User: The target is a nuclease from Hyphomicrobiales, possibly just one domain of it.

Target sequence: MGRSIRFERKRDQKNKQPRKWPATLAVAFTLIFYVSFSSIGKYADTYPVLESGLFKLPSSSDSYAINFAMCGSGRRINCVVDGDTFYLDGHSIRVADIDTPETHQARCSYEANLGSRATRRFIELLNAGPFIVKSIPYRDEDQYGRKLRTVHRNNRSLGAILVAEGLARVWEGHRRSWCMNS

Starting minibinder sequence: SEEVEEEVRILKNAFKSFLEANPGLSEEQRRAYAHIYMKTLEPFLSEEVFWRLMFEVERELEEIARRQ

Folding the sequences together gives this model.
């Protein structure tokens, strides 16, 4: 009974349950959606959040100009945990477009070092000036209750800057090892 | 994998074709349809396909909005 959490923690397994639909059926379903949508408002009733205002997807107008440092012990309000996790106004935020190396639970020295560098660089990027926080369109929180957001300045993702600098990878729905021969 | 890349391509192109067939939609309408598309498919997609498709759909929406 208490293994549902552990099933979700096996994120590196390539052997998650096979897709329920082969590619040909997914295409057929897409075509059925295409036709049905032109005829019916019933999907709107099935997904009432779409009628209540989600059609106005967040283009966040919230601009933040806050000084960040590493999170310490105590209440976390505006601080950085690592290169893809920080607190903003008391909310834990996962930077949803990237994955950075772990710092606390690093599995090798390369990962620990790179994770530390990614963390310092992210702090620098956040502190370099005002930034905007955007929701992702289809999920508000991850399985750990962190808000899924991307962070931007001048129409550029700060996460993408970390990727370009070799400090992060684009998020692919799962983590890949940072350690050689893993 | 090759299968994931193919599935993402098929599903992204299907949505792109829908948008091209409906050029009169507003940005809000295009995003609403994207939401329906992604939420309807989500239970049937692996996590990797879902995330990759989500980013591809969002890129398509942004490109169309930029042109108009």
């Amino acid at each position: 009974m208490g293994r549902s959490i552990r099933f979700e923690r096996k994120r590196d397994q390539k052997n998650k349950q096979p897709r329920k639909w082969p590619a040909t059926l997914a295409v057929a379903f897409t075509l059925i959606f295409y036709v049905s949508f032109s005829s019916i408002g019933k999907y709107a009733d099935t997904y009432p959040v779409l009628e209540s205002g989600l059609f106005k997807l967040p283009s966040s107008s919230d601009s933040y100009a806050i000084n960040f440092a590493m999170c310490g012990s105590g209440r976390r309000i505006n601080c950085v945990v690592d290169g893809d996790t920080f607190y903003l106004d008391g909310h834990s935020i996962r930077v949803a477009d990237i994955d950075t190396p772990e710092t606390h639970q690093a599995r090798c020295s390369y990962e620990a070092n790179l994770g530390s560098r990614a963390t310092r660089r992210f702090i620098e990027l956040l502190n370099a000036g005002p930034f905007i926080v955007k929701s992702i369109p289809y999920r508000d929180e991850d399985q750990y209750g962190r808000k899924l957001r991307t962070v931007h300045r001048n129409n550029r993702s700060l996460g993408a800057i970390l990727v370009a600098e070799g400090l992060a990878r684009v998020w692919e729905g799962h983590r890949r090892s940072w350690c050689m021969n893993s | 994998s090759e299968e994931v890349e193919e599935e993402v391509r098929i599903l992204k192109n299907a949505f792109k074709s829908f948008l091209e067939a409906n050029p009169g939609l507003s940005e809000e309408q295009r995003r609403a349809y994207a939401h329906i598309y992604m939420k309807t498919l989500e239970p049937f997609l692996s996590e990797e396909v879902f995330w990759r498709l989500m980013f591809e759909v969002e890129r398509e929406l942004e490109e169309i909005a930029r042109r108009q």

Expert: All structures and binding effects described here are computed estimates that no experiment has tested.

User: The first round mutates the binder from F to W at position 50, in helix 3, where F50 rests against the target's R139. What happens?

Expert: Predicted affinity increases, and this becomes the template, the design that further mutations build on. W50 reaches both Y138 and R139 of the target, probably because its larger ring system covers more surface. The binder shifts, bringing its E58 against Y138 while losing contact with the target's Y34 and L57.

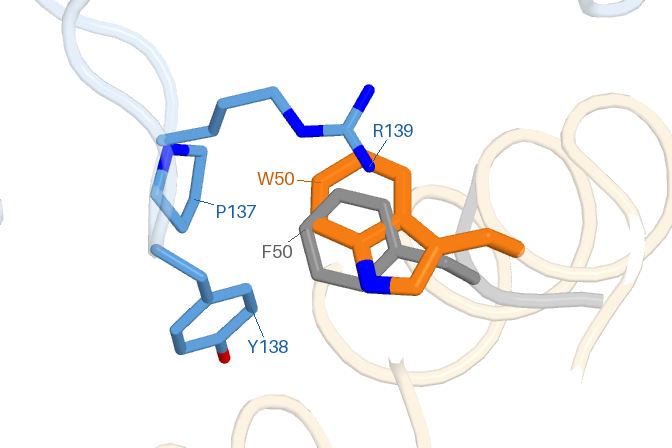
F to W at binder position 50 near target P137, Y138 and R139, with the old side chain gray, the new one orange and target residues blue. Throughout, dashed lines are the polar contacts of just the one model drawn; the text follows the consensus of the predictions, so the two can differ.

User: What about E to F at position 58? This helix 3 glutamate lies against the target's P137 and Y138 and hydrogen-bonds to Y138.

Expert: The predicted loss is large, and the template stays. No reliable binding arrangement emerges. Phenylalanine cannot make that hydrogen bond, and its rigid ring may fit poorly here.

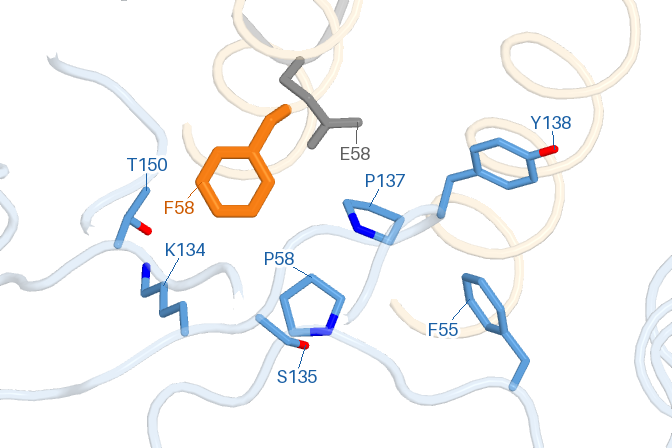
E to F at binder position 58, with target residues including P137 and Y138.

User: And V to T at position 4, a helix 1 site with no lasting target contact?

Expert: Predicted affinity is essentially unchanged, so V4 stays. The binder shifts, but T4 also makes no steady contact, which may explain why the added hydroxyl matters little.

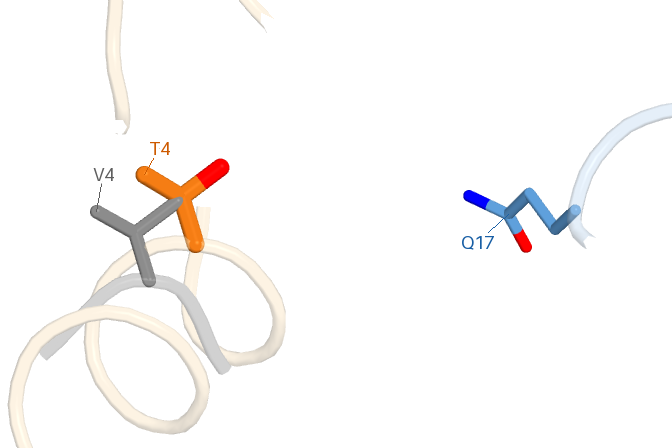
V to T at binder position 4, near target Q17.

User: Next is L to Y at position 45, in the loop between helices 2 and 3. L45 has no consistent target contact.

Expert: This is expected to be a weaker binder and is dropped. Y45 only grazes the target's W21 and P22, while a shift adds contacts with the target's F29, F33 and Y34. Those additions do not explain the loss; perhaps the loop accommodates leucine better.

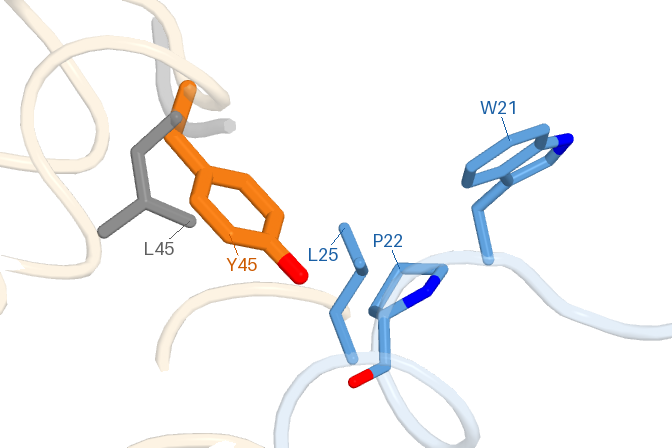
L to Y at binder position 45, near target W21, P22 and L25.

User: How about E to P at position 3 with E to K at position 47? E3, in helix 1, has no steady contact, while E47, in helix 3, forms a salt bridge with the target's R139.

Expert: The pair is predicted to bind far more weakly and is discarded. The complex has no dependable model. Lysine puts positive charge near R139, and proline may disturb the helix, but their effects cannot be separated.

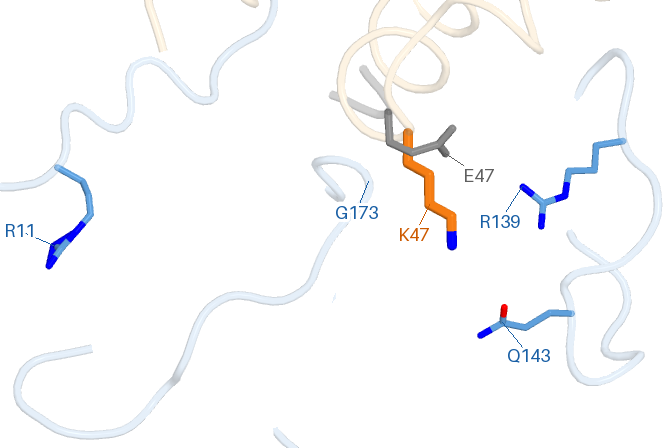
E to K at binder position 47, with target residues including R139 and Q143.

User: What does W to Q at position 51 do? This helix 3 tryptophan nestles among the target's A96, I136, L148, W171 and G173.

Expert: Predicted affinity decreases sharply, so W51 remains. The variant finds no convincing placement. A smaller, polar glutamine probably cannot fill this largely hydrophobic pocket.

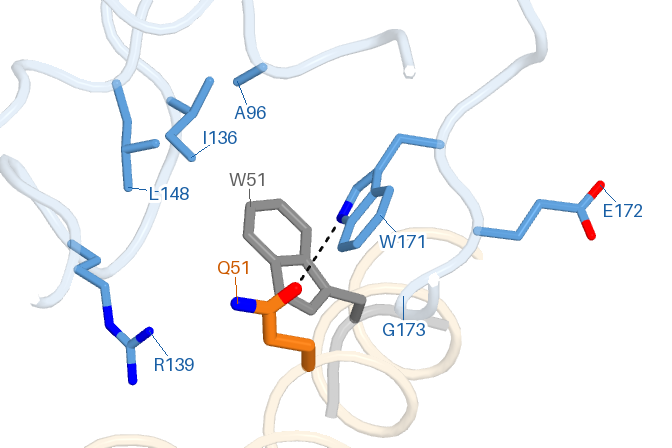
W to Q at binder position 51, with target residues including A96, I136, L148 and W171.

User: Suppose that pocket residue goes from W to N at position 51, along with L to I at position 61. Farther along helix 3, L61 just brushes the target's Y138.

Expert: The result is a large predicted loss, again without a credible complex, and neither mutation is kept. Given the glutamine result, losing the tryptophan is the likelier cause, though I61 is not tested alone.

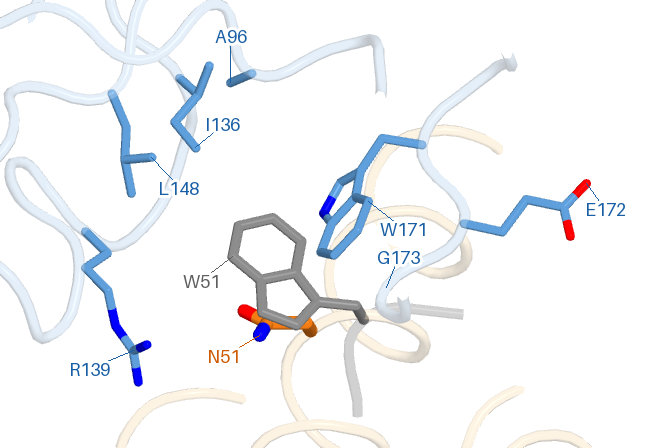
W to N at binder position 51, with target residues including A96, I136, L148 and W171.

User: Now take P to E at position 43, late in helix 2, and L to E at position 45, in the adjoining loop. Neither original residue steadily touches the target.

Expert: Together they are expected to hurt, so the template stands. Neither glutamate finds a partner, although a shift brings binder M54 against target I136 and binder F55 against target D97. The contacts leave the loss unexplained; the turn between the helices may be altered.

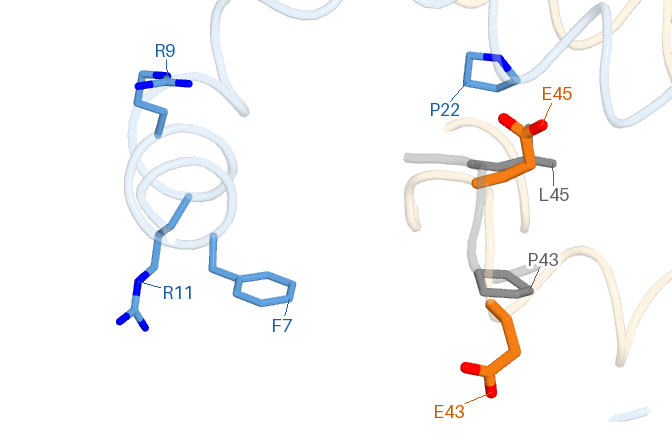
P to E at binder position 43 and L to E at position 45, near target F7, R9, R11 and P22.

User: What about E to L at position 28 with E to S at position 47? E28, in helix 2, lacks a stable contact, and E47 pairs with the target's R139.

Expert: Predicted binding is about the same, and the pair is not adopted. The binder shifts, its L28 and A32 meet the target's Y47, and S47 hydrogen-bonds to the backbone of target G173. These contacts may offset the lost salt bridge.

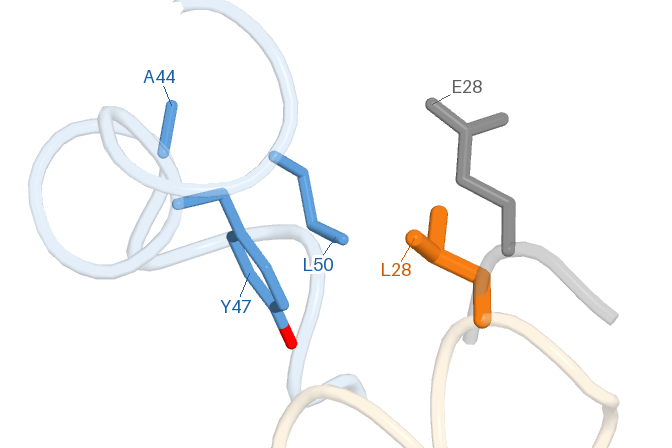
E to L at binder position 28, near target A44, Y47 and L50.

User: And P to D at position 43 alone, where the proline has no steady target partner?

Expert: It is predicted to bind more weakly, so P43 stays. D43 finds no partner either, though a shift restores binder F18 against target Y34. Both designs with an acidic residue here lose ground, hinting that proline helps shape the end of helix 2.

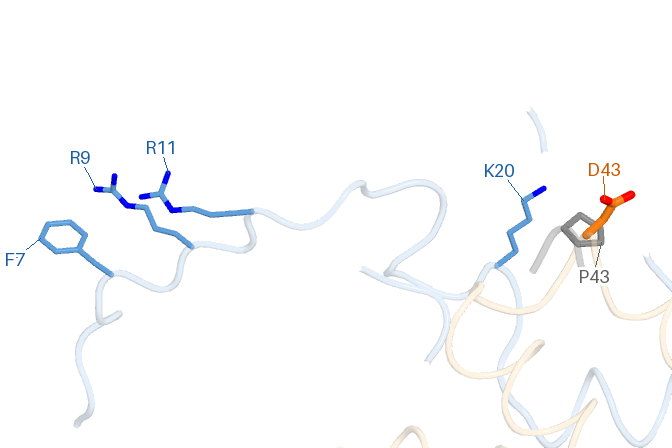
P to D at binder position 43, near target F7, R9, R11 and K20.

User: This round combines T to Q at position 40 with W to Y at position 50. T40, in helix 2, has no regular contact, while W50 lies against the target's Y138 and R139.

Expert: Predicted affinity falls steeply, and both are rejected. No trustworthy arrangement is found. Tyrosine may cover that patch less well, but this round cannot rule out a cost from Q40.

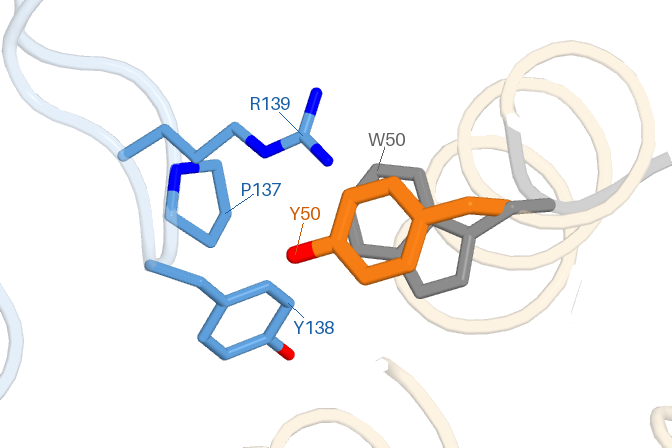
W to Y at binder position 50, near target P137, Y138 and R139.

User: What about K to R at position 12, in helix 1, with Y to F at position 37, in helix 2? Y37 hydrogen-bonds to the target's T30 in the starting design, but neither residue has a steady contact in the template.

Expert: The pair brings a predicted gain and becomes the template. Neither new side chain engages the target consistently, so contacts do not explain it. Shedding an unpaired hydroxyl could suit the hydrophobic surface nearby, but neither mutation can be credited alone.

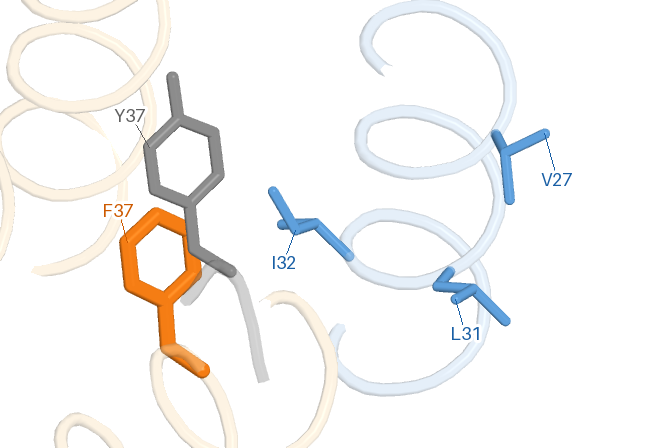
Y to F at binder position 37, near target V27, L31 and I32.

User: How does W to D at position 50 fare, at the site touching the target's Y138 and R139?

Expert: It is expected to be a much weaker binder, and W50 is retained. There is no reliable model of the complex. Aspartate could in principle pair with R139, but charge apparently cannot replace a broad aromatic surface.

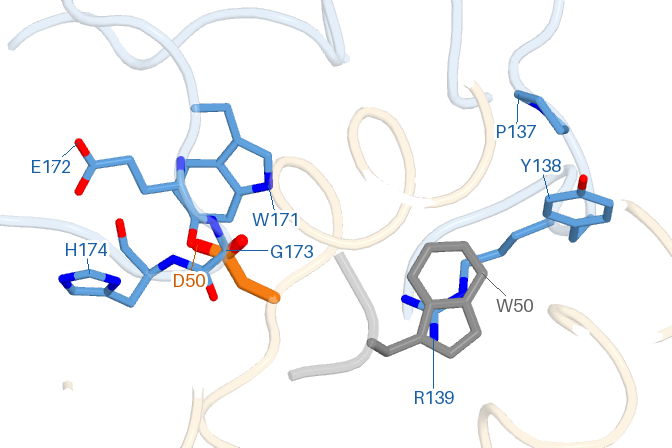
W to D at binder position 50, overlaid on the template's pose, with target residues including P137, Y138 and R139.

User: Next comes R to K at position 52, in helix 3. R52 starts out in a salt bridge with the target's E172 but barely reaches it in the template.

Expert: This variant is predicted to bind more tightly and takes over as the template. K52 also only skims E172. The binder shifts, however, setting its F18 and F37 against target F33 and its Y33 against target F37. That aromatic packing may be the source of the gain.

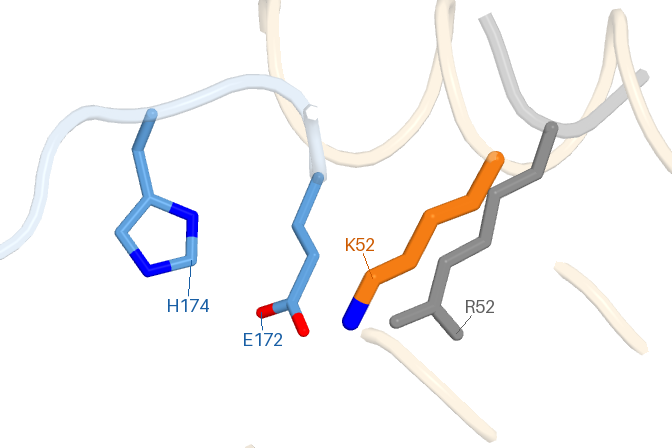
R to K at binder position 52, near target E172 and H174.

User: And I to F at position 10 with F to V at position 55? I10, in helix 1, touches the target's A23, and F55, in helix 3, grazes the target's W171.

Expert: Predicted affinity increases, and both mutations enter the template. F10 lightly touches target W21, and V55 has no steady contact. As the binder shifts, its W51 leaves target L148, meets target E172 and hydrogen-bonds to the backbone of target W171. The smaller valine may let W51 settle differently, though neither mutation is isolated.

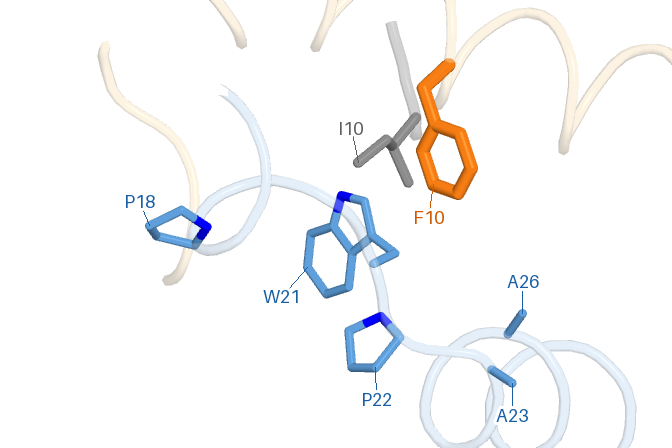
I to F at binder position 10, with target residues including W21 and A23.

User: What about W to Y at position 50 by itself? W50 still spans the target's Y138 and R139.

Expert: It is expected to hurt substantially, so tryptophan stays. The binder shifts, and Y50 keeps R139 but loses Y138. A single ring, like the original phenylalanine's, seems too small to span both, and the hydroxyl may add a penalty.

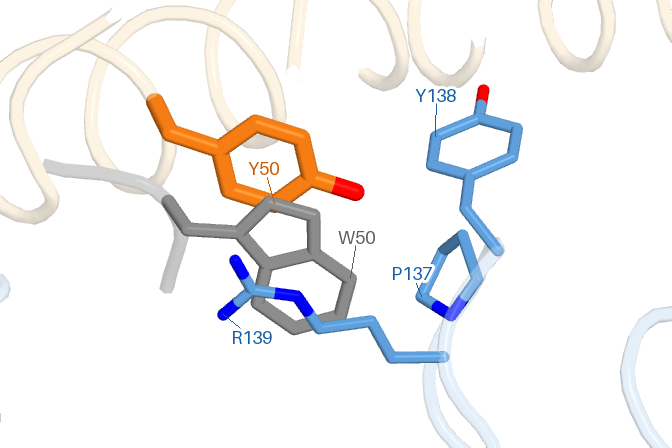
W to Y at binder position 50, beside target P137, Y138 and R139.

User: Consider E to R at positions 47 and 62, both in helix 3. E47 has its salt bridge to the target's R139, and E62 has no lasting contact.

Expert: There is a predicted loss, and the template is unchanged. R47 only brushes the target's Q143 and G173, R62 finds no partner, and a shift brings binder Y33 against target I40. Trading attraction to R139 for like charge is a plausible cause, although R62 may contribute.

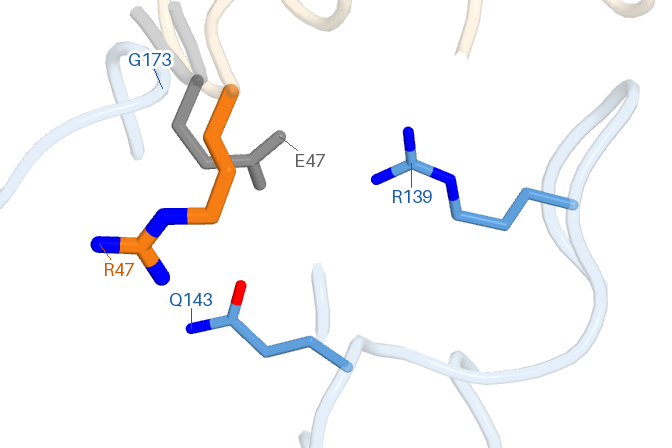
E to R at binder position 47, near target R139, Q143 and G173.

User: What happens with E to D at positions 42 and 58? E42, in helix 2, forms a salt bridge with the target's R139, while E58 contacts the target's P137 and hydrogen-bonds to Y138.

Expert: Predicted affinity decreases, so both glutamates stay. The binder shifts, and its Y33 meets target I40. D42 preserves the salt bridge, but D58 loses Y138 and scarcely touches P137. Shorter reach at position 58 is the likelier cause, though the mutations come together.

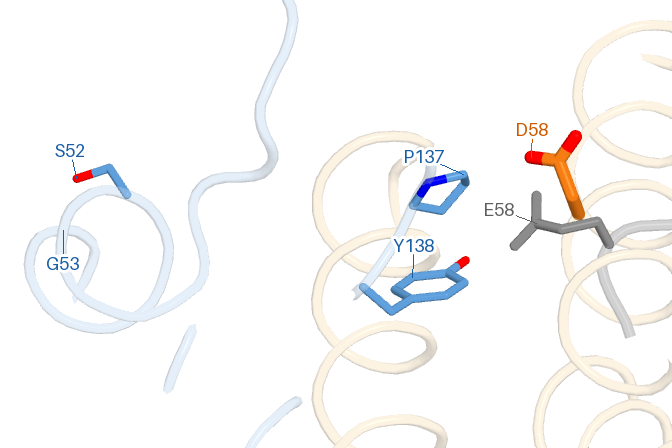
E to D at binder position 58, with target residues including P137 and Y138.

User: Which design comes out best overall?

Expert: The template carrying F10, R12, F37, W50, K52 and V55 has a confidently modeled interface and is predicted to bind far more tightly than the starting design.

Its sequence is: SEEVEEEVRFLRNAFKSFLEANPGLSEEQRRAYAHIFMKTLEPFLSEEVWWKLMVEVERELEEIARRQ

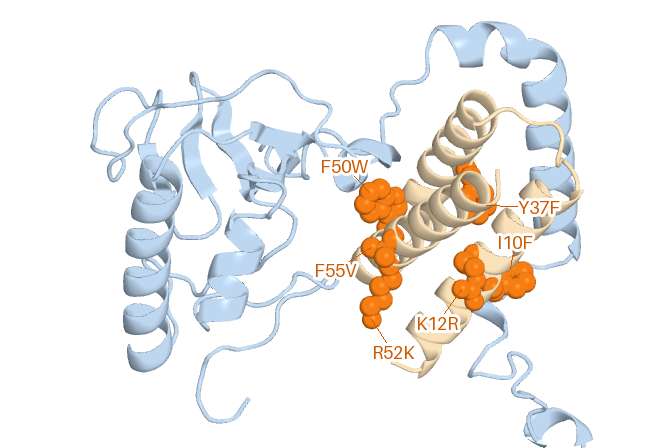
The final complex, with the target pale blue, the binder pale orange and side chains that differ from the start as orange spheres.

User: What does this target want from a binder?

Expert: The predictions favor tryptophan at binder positions 50 and 51. W50 covers the target's Y138 and R139, while W51 fills the pocket formed by the target's A96, I136 and W171 to G173.

They also favor glutamate at binder position 58, long enough to hydrogen-bond to target Y138, which the binder's A34, H35, M38 and M54 also surround. Acidic side chains at binder positions 42 and 47 complement target R139, although the salt bridge from 47 appears replaceable when other contacts form. On a second patch, the binder's aromatic or hydrophobic F18, Y33, F37 and L41 meet the target's F29, F33 and F37.

The predictions argue against smaller residues at binder positions 50 and 51, a bulky ring or shortened side chain at 58, and probably positive charge at 47. They also favor keeping the binder's P43 and L45, even though neither steadily touches the target.